# Substitutions in an antibody Fv against a YokE-like PH domain-containing protein

Target, the YokE-like PH domain-containing protein of Alkalihalobacillus trypoxylicola: MLPIVKQKCVEIRQEIHWTEKRIIESSFHIILDKKQLLIKDEKIPISKILDISYRIDQKQSSIGYLYLHTIHGVRTFHIREDPTYFIEIFKKIRSETEQYG

Starting Fv, numbered sequentially along each chain: VH: QVQLVESGPGLVQPSQSLSITCTVSGFSLTKYDLHWVRQSPGKGLEWLGVILSDDLTFYNAAFISRLSITKDNSKSQVFFKMNSLQPNDTAVYYCDRENNPLHALDYWGQGTLVTVSA VL: DVLMTQSPLSLPVSLGDQASISCRSSQTDLKGVAALLLEWYLQKPGQSPKLLIYKGSNRFYGVPDRFSGSGSGTDFTLKISRVEAEDLGVYYCFQSPVANSTFGGGTKLEIK

Predicted structure:
Amino acid sequence: MLPIVKQKCVEIRQEIHWTEKRIIESSFHIILDKKQLLIKDEKIPISKILDISYRIDQKQSSIGYLYLHTIHGVRTFHIREDPTYFIEIFKKIRSETEQYG
Amino acid sequence: QVQLVESGPGLVQPSQSLSITCTVSGFSLTKYDLHWVRQSPGKGLEWLGVILSDDLTFYNAAFISRLSITKDNSKSQVFFKMNSLQPNDTAVYYCDRENNPLHALDYWGQGTLVTVSA
Amino acid sequence: DVLMTQSPLSLPVSLGDQASISCRSSQTDLKGVAALLLEWYLQKPGQSPKLLIYKGSNRFYGVPDRFSGSGSGTDFTLKISRVEAEDLGVYYCFQSPVANSTFGGGTKLEIK
Repeated sequence: MLPIVKQKCVEIRQEIHWTEKRIIESSFHIILDKKQLLIKDEKIPISKILDISYRIDQKQSSIGYLYLHTIHGVRTFHIREDPTYFIEIFKKIRSETEQYG
Repeated sequence: QVQLVESGPGLVQPSQSLSITCTVSGFSLTKYDLHWVRQSPGKGLEWLGVILSDDLTFYNAAFISRLSITKDNSKSQVFFKMNSLQPNDTAVYYCDRENNPLHALDYWGQGTLVTVSA
Repeated sequence: DVLMTQSPLSLPVSLGDQASISCRSSQTDLKGVAALLLEWYLQKPGQSPKLLIYKGSNRFYGVPDRFSGSGSGTDFTLKISRVEAEDLGVYYCFQSPVANSTFGGGTKLEIK
């Protein structure tokens, strides 16, 4: 599999130690090739992805959201990096590989 | 302030392994992806592989059977190892940072020359 | 395998000339995608390559506006509107490392 584009996502978890609350952030990539998305160990064919949308607040370096609209429902991921290039590439791959008729 | 420095052996005998260390400063390997590229007089620039900030690796298909890229985030070091060197592997080897928003190689090390003796 | 073919191999110019360097991809599918993955690099004598153009046509920070990248399908062009002495060196096209991962063979821009 040769990746075409990647999107960095973050995971936030909270650990509670007696009287202390700790916030742990880690990251991973969503990898797109010409046939599928790879999300950690999961592979989702592009044909099962209806759309990818997002919401970010560019003023604050805050955590935004990436929405993967699949035939089985919506998957939500947290992001800090602008996903518009990733989404543009996804849409071009889909349009150039999925021809109706 | 961003800096990448390759450190390698200079001279390698045929069939031996090559190990190069890329030491980075001014950025974290937990946030940036690092690529390896080599340059030879006969073949020009060749992309060899990448290690992502989350430790995923991808390799040029021509090199995948003999190439391994690893890193140590706490030491700010990326390690390049290639087995079974031949004289046509003589090249300047670069480590390169990917600028994630740009999806392009924005900083290159000075490179290290590796010569495989005949 | 994808092959990136550059032409010309050598481009002699006078200072102030316009220069045009071509890059052609052997890839026959995903041509709209390929155009968004194209990069241009300049290697001056004795130096490492430097990024000029990314995502097909975007100039990297500090790159003068006399450089412009364009192209569609499998044919891409870098233009230099008025060549200066600091522009001399070897120009390489590259499709993004995450995609096709292939450099072109280079075009040497030199004084005739």

All structures and outcomes described here were computed, and none was measured in an assay.

## Step 1

The combination of VH p.Ser53Tyr, VL p.Leu36Val and VL p.Val98Ile was predicted to weaken binding. In CDR-H2, Tyr53 gave up serine's hydrogen bond to target Lys8, instead packing against the strand and bonding to the Phe28 backbone. VL Val36 exchanged contact with target Glu88 for packing on Tyr85, while VL Ile98 added backbone bonds to target Pro3 and Ile4. The new contacts brought no net benefit, and the starting sequence remained the working design.

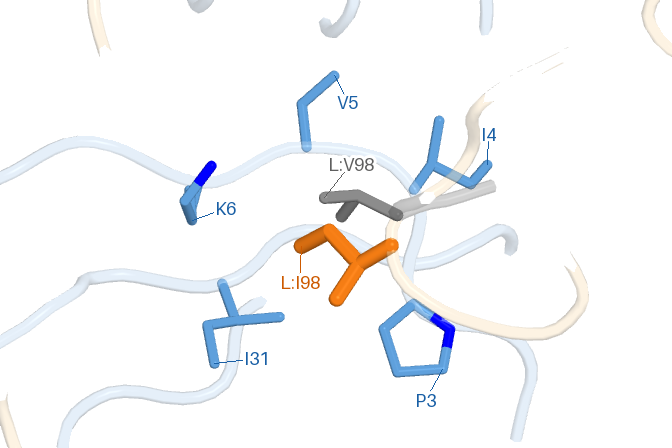
VL p.Val98Ile beside target Pro3, Ile4, Val5 and Lys6, with the old side chain gray, the new one orange and the target blue. These views use one predicted model apiece and draw its polar contacts as dashes; the text goes by what most predictions agree on, which may be fewer bonds.

## Step 2

Once VL p.Ser101Gln was introduced, predicted binding was neither tighter nor weaker. This CDR-L3 serine had only grazed target Leu2, and glutamine made no lasting contact, suggesting a peripheral position. Serine was retained.

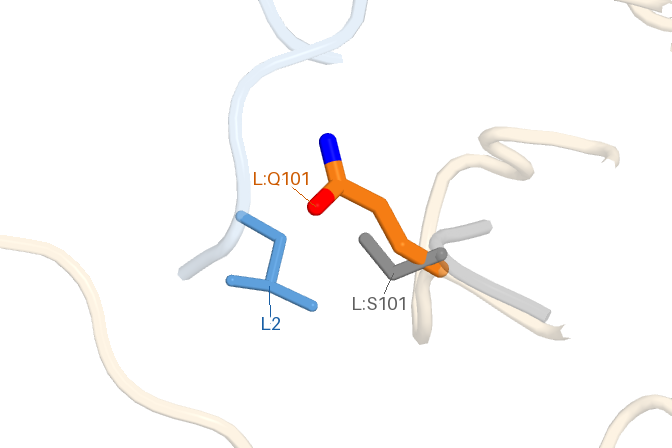
VL p.Ser101Gln near target Leu2.

## Step 3

VH p.Glu98Arg, in CDR-H3, favored binding in the model. Glutamate's salt bridge to target Lys6 disappeared, and arginine found no steady partner. Elsewhere, VH Thr30 replaced VH Lys31 in bonding to target Lys8, and the VL loops gained packing on target Pro3 and Ile4 while losing contacts with Ile93 and Glu96. These shifts did not clearly explain the gain. The variant became the working design.

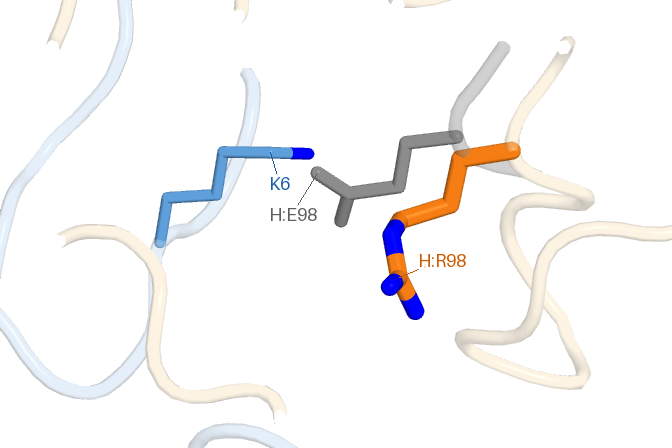
VH p.Glu98Arg near target Lys6.

## Step 4

Carrying VH p.Asp54Glu with VL p.Asp29Phe, p.Gly32Ser and p.Pro97Leu, the Fv was expected to attach far less firmly. No reliable complex was obtained, so only the former contacts were known. VH Asp54 had hydrogen-bonded to both the backbone and side chain of target His29, an arrangement that a longer acid might disturb. The three VL residues had contacted target Lys34, Glu96 and Ile4, respectively. No single cause could be assigned, and the set was discarded.

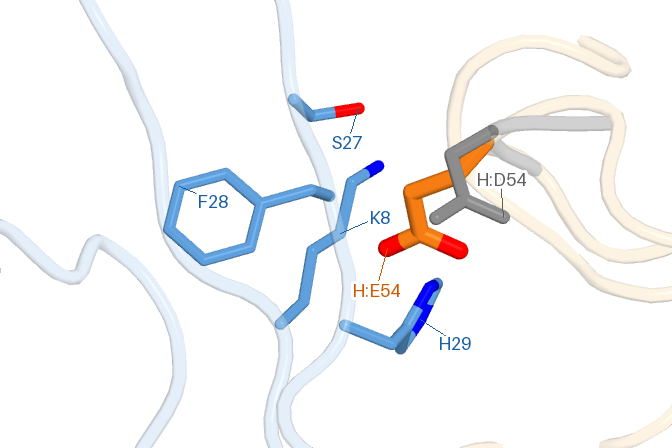
VH p.Asp54Glu laid onto the working design's pose, with target Lys8, Ser27, Phe28 and His29.

## Step 5

The variant combining VH p.Asp33Pro and p.Asp54Glu with VL p.Gly32Asn and p.Pro97Arg showed a large loss in predicted affinity. Its placement on the target was uncertain. Proline in CDR-H1 removed the charge that had paired with target Lys6, and could also have constrained the backbone. The other positions had engaged target His29, Glu96 and Ile4, and their effects were inseparable. None was kept.

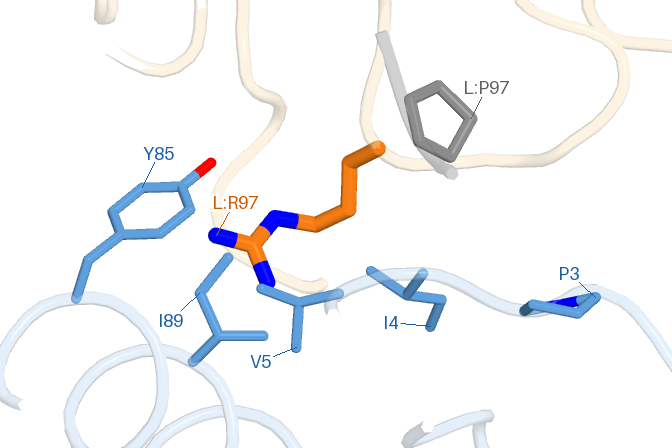
VL p.Pro97Arg superimposed on the working design's pose, with target Pro3, Ile4, Val5, Tyr85 and Ile89.

## Step 6

With VH p.Asp33Asn, VH p.Phe58Leu and VL p.Leu37Pro, computed binding was far worse than for the working design. Again the model gave no dependable pose. Asparagine could not reproduce the salt bridge to target Lys6, leucine lacked the ring that had rested on target Pro3, and proline replaced a CDR-L1 leucine packed against target Ile4. Any of these might have contributed, and all were dropped.

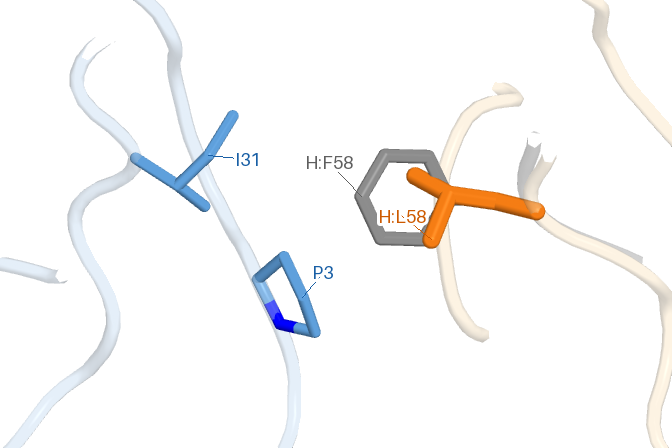
VH p.Phe58Leu laid onto the working design's pose, with target Pro3 and Ile31.

## Step 7

VL p.Asn100Val was predicted to worsen binding greatly. Asparagine had packed against target Leu2, and the valine variant could not be placed with confidence. That modest contact hardly explained so large an effect. Asparagine may instead have supported a CDR-L3 conformation that a β-branched residue could not adopt, and it was retained.

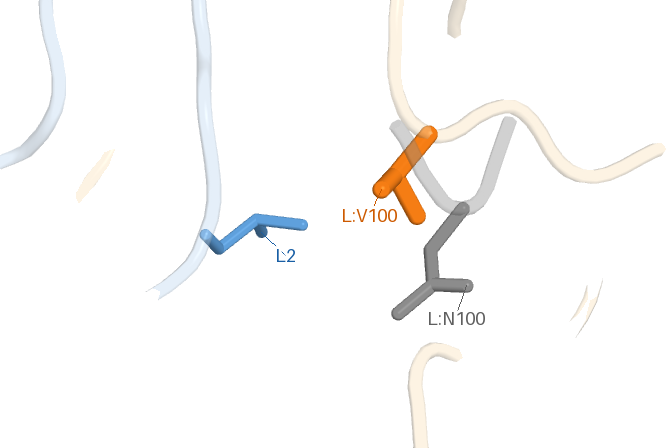
VL p.Asn100Val superimposed on the working design's pose, near target Leu2.

## Step 8

Once VL p.Asp29Phe, p.Val33Ile, p.Pro97Leu and p.Ala99Ser were introduced, the Fv became a weaker predicted binder. In CDR-L1, Phe29 lost a backbone bond to target Lys34 but reached Leu2, and Ile33 extended its helix packing to target Ile93. In CDR-L3, Leu97 also reached target Leu2, while Ser99 preserved alanine's contacts with Pro3. The added hydrophobic contact did not yield a gain, and the set was not adopted.

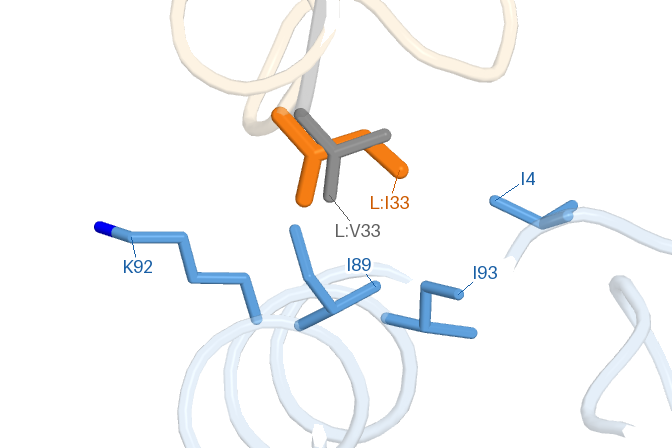
VL p.Val33Ile with target Ile4, Ile89, Lys92 and Ile93.

## Step 9

Together, VL p.Gly32Glu, p.Leu36Val and p.Lys55Tyr strongly disfavored modelled binding. No trustworthy pose emerged. The VL Gly32 backbone had bonded to target Glu96, so glutamate here may have introduced charge repulsion. VL Leu36 and, in CDR-L2, Lys55 had both contacted target Tyr85, and their replacement could also have mattered. The working design was unchanged.

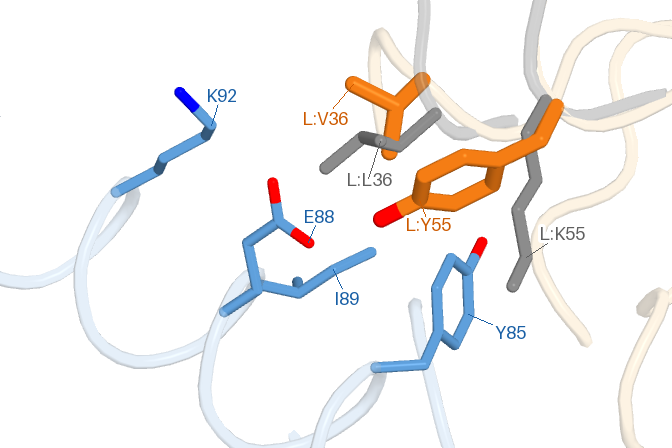
VL p.Leu36Val and p.Lys55Tyr laid onto the working design's pose, with target Tyr85, Glu88, Ile89 and Lys92.

## Step 10

Carrying VH p.Lys31Glu, VH p.Arg98Glu and VL p.Pro97Arg, the Fv was expected to attach more firmly. VH Glu31 formed a backbone bond to target Lys8, which lysine had only skirted, and VH Glu98 restored the salt bridge to target Lys6. VL Arg97 kept proline's packing on target Ile4 and added packing on Leu2 and a hydrogen bond to its backbone.

Acidic residues plausibly suited this lysine-bearing strand, but because removing VH Glu98 had helped in step 3, its salt bridge could not simply be credited. All three substitutions were carried forward.

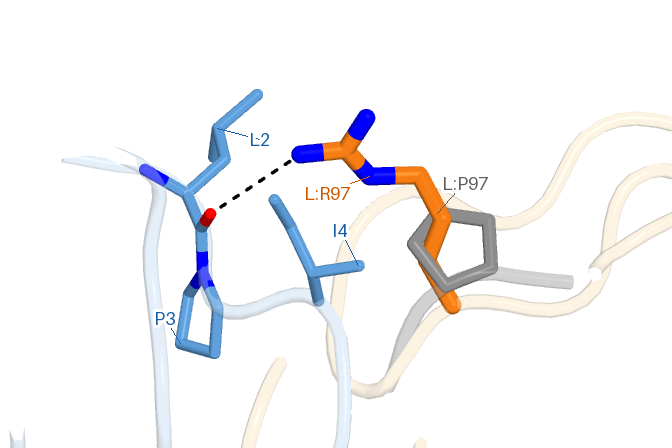
VL p.Pro97Arg with target Leu2, Pro3 and Ile4.

## Step 11

VL p.Leu36Ser gave essentially no change in predicted affinity. The backbone bond to target Tyr85 persisted, while leucine's packing on Glu88, Ile89 and Lys92 gave way to hydrogen bonds with Glu88 and Lys92. This partly charged helix surface apparently accepted polar contacts in place of nonpolar ones. Leucine stayed in the working design.

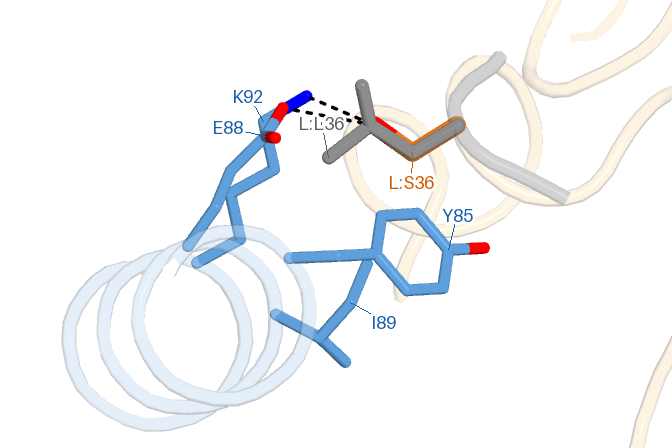
VL p.Leu36Ser with target Tyr85, Glu88, Ile89 and Lys92.

## Step 12

With VH p.Pro101Lys and VL p.Gly32Ser, p.Ser96Leu and p.Ala99Ser, computed binding was better than for the working design. VL Gly32 had by now become marginal to the interface, whereas Ser32 packed on target Glu96 and bonded to it through both backbone and side chain, as a small hydroxyl donor can. VH Lys101 and VL Leu96 made no stable contacts, and VL Ser99 kept alanine's hold on target Pro3. Contacts from VH Glu31 to target Lys8 and from VL Asn100 to target Leu2 were lost.

Ser32 was a plausible contributor, but it was not isolated and had also been in the unfavorable set of step 4. All four substitutions were carried forward.

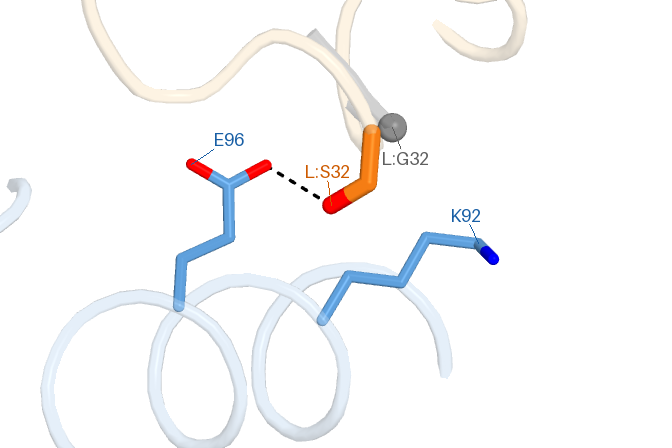
VL p.Gly32Ser with target Lys92 and Glu96.

## Step 13

The combination of VH p.Glu31Gln, p.Asp33Asn and p.Phe58Tyr with VL p.Ser99Asp was predicted to weaken binding greatly. VH position 31 remained marginal. VH Asn33 lost the salt bridge to target Lys6, VH Tyr58 scarcely reached target Pro3 and Ile31, and VL Asp99 lost the backbone bond to Pro3. Even chemically modest changes had together loosened several neighboring contacts, and the set was discarded.

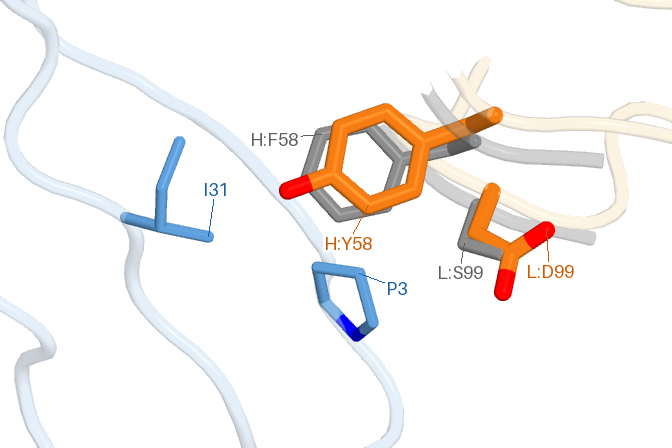
VH p.Phe58Tyr and VL p.Ser99Asp with target Pro3 and Ile31.

## Step 14

Once the CDR-L3 reversion VL p.Leu96Ser was introduced, predicted binding stayed about the same. Leucine had made no steady contact, serine only brushed target Ile4, and VH Asn100 lost its hydrogen bond to target Glu81. Leu96 therefore probably contributed little in step 12, although it was retained.

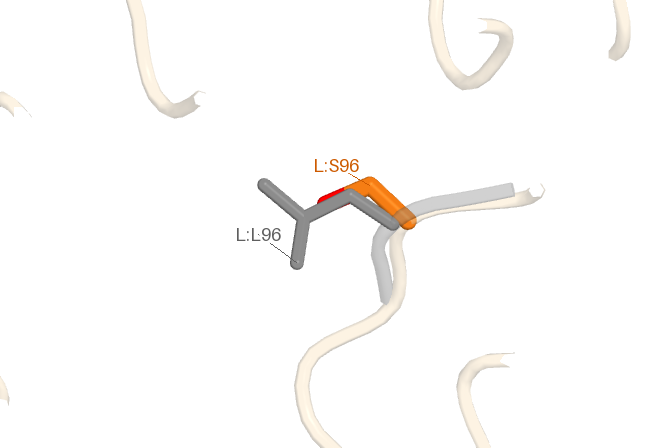
VL p.Leu96Ser, with no target residue close enough to be drawn.

## Step 15

VH p.Ser53Gln, in CDR-H2, disfavored binding in the model. Glutamine packed on target Lys8 and His29 and bonded to Ser27 and His29, but lost serine's hydrogen bond to Lys8. Tyrosine had lost the same bond in step 1, suggesting that a short hydroxyl side chain fitted best. Serine was kept.

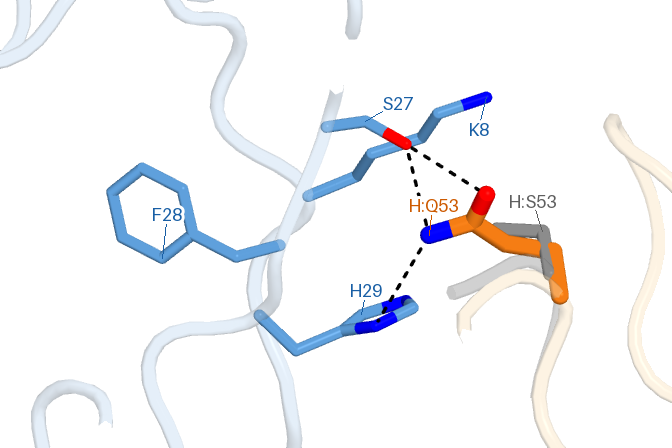
VH p.Ser53Gln with target Lys8, Ser27, Phe28 and His29.

## Step 16

Carrying VL p.Leu30Glu, p.Val33Thr, p.Leu37Phe and p.Ser99Tyr, the Fv was expected to attach less firmly. In CDR-L1, Glu30 kept contact with target Lys34 but lost Ile4, Ile93 and a backbone bond to Glu96, while Thr33 lost target Ile89. VL Phe37 and Tyr99 gained packing on target Ile89 and Leu2, respectively. Placing polar groups against the target's isoleucines may have outweighed these additions. The set was not adopted.

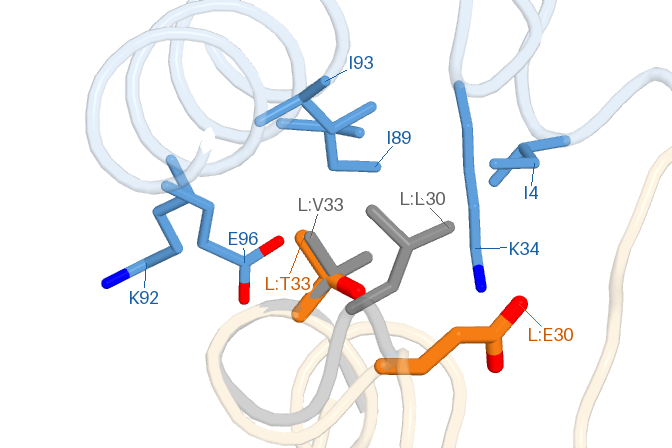
VL p.Leu30Glu and p.Val33Thr with target Ile4, Lys34, Ile89, Lys92, Ile93 and Glu96.

## Step 17

The variant combining VH p.Glu31Val, p.Asp54Gly and p.Glu98Asp with VL p.Leu36Gly showed a large loss in predicted affinity. Its pose was unresolved. The glycines removed side chains that had engaged target His29 and the helix around Ile89, and could have made both loops more flexible. VH Asp98 shortened a partner of target Lys6, while VH Glu31 had contributed little contact. The causes were inseparable, and nothing was kept.

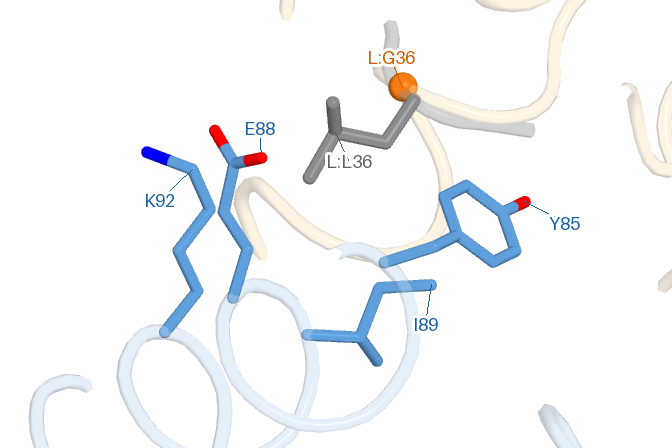
VL p.Leu36Gly laid onto the working design's pose, with target Tyr85, Glu88, Ile89 and Lys92.

## Step 18

With VL p.Asp29Gly, computed binding was about equivalent to that of the working design. The CDR-L1 salt bridge to target Lys34 vanished, and glycine only grazed target Glu96. That ion pair thus appeared dispensable, perhaps because solvent competed for both charges. Aspartate was retained.

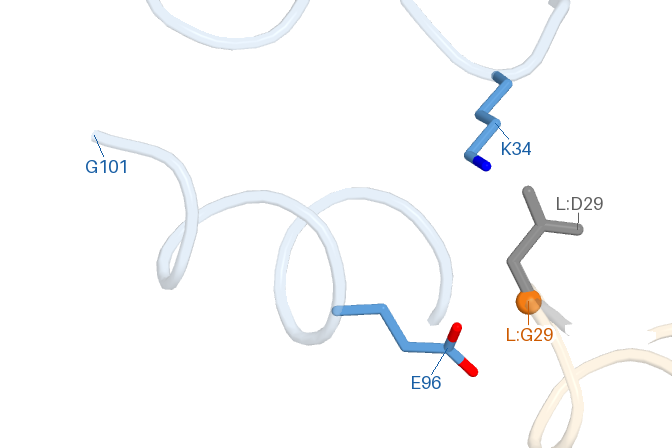
VL p.Asp29Gly with target Lys34, Glu96 and Gly101.

## Final design and target preferences

The best design was that of step 12, with a confidently modelled interface and far better predicted binding than the start. It carried VH p.Lys31Glu and p.Pro101Lys, and VL p.Gly32Ser, p.Ser96Leu, p.Pro97Arg and p.Ala99Ser.

Final sequence: VH: QVQLVESGPGLVQPSQSLSITCTVSGFSLTEYDLHWVRQSPGKGLEWLGVILSDDLTFYNAAFISRLSITKDNSKSQVFFKMNSLQPNDTAVYYCDRENNKLHALDYWGQGTLVTVSA VL: DVLMTQSPLSLPVSLGDQASISCRSSQTDLKSVAALLLEWYLQKPGQSPKLLIYKGSNRFYGVPDRFSGSGSGTDFTLKISRVEAEDLGVYYCFQLRVSNSTFGGGTKLEIK

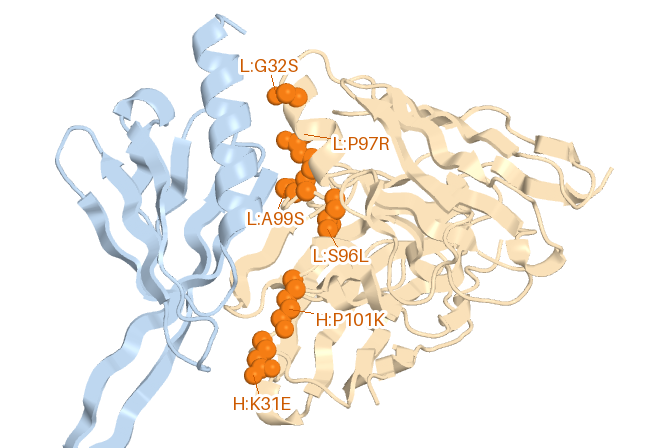
The final complex, with the target pale blue, the Fv pale orange and side chains that differ from the start as orange spheres.

On the target's strands, the predictions favored short polar side chains: VH Asp33 against Lys6, VH Ser53 against Lys8 and VH Asp54 against His29. Every variant replacing either aspartate fared far worse, although always with other substitutions present. VH Glu98 also paired with target Lys6, but its value appeared to depend on context.

Around target Pro3, Ile4, Ile31, Ile89 and Ile93, the favored design kept nonpolar packing from VH Phe58 and VL Leu30, Val33 and Leu37. CDR-L3 bound the target's N-terminal backbone through VL Arg97, Val98 and Ser99, and the small, polar VL Ser32 engaged target Glu96. VL positions 29, 36, 96 and 101 each tolerated a single substitution.

The predictions argued against enlarging VH Ser53 or placing valine at VL 100 and, less directly, against neutralizing VH Asp33, making VL Leu30 and Val33 polar, or adding hydrophobic bulk merely to gain contacts.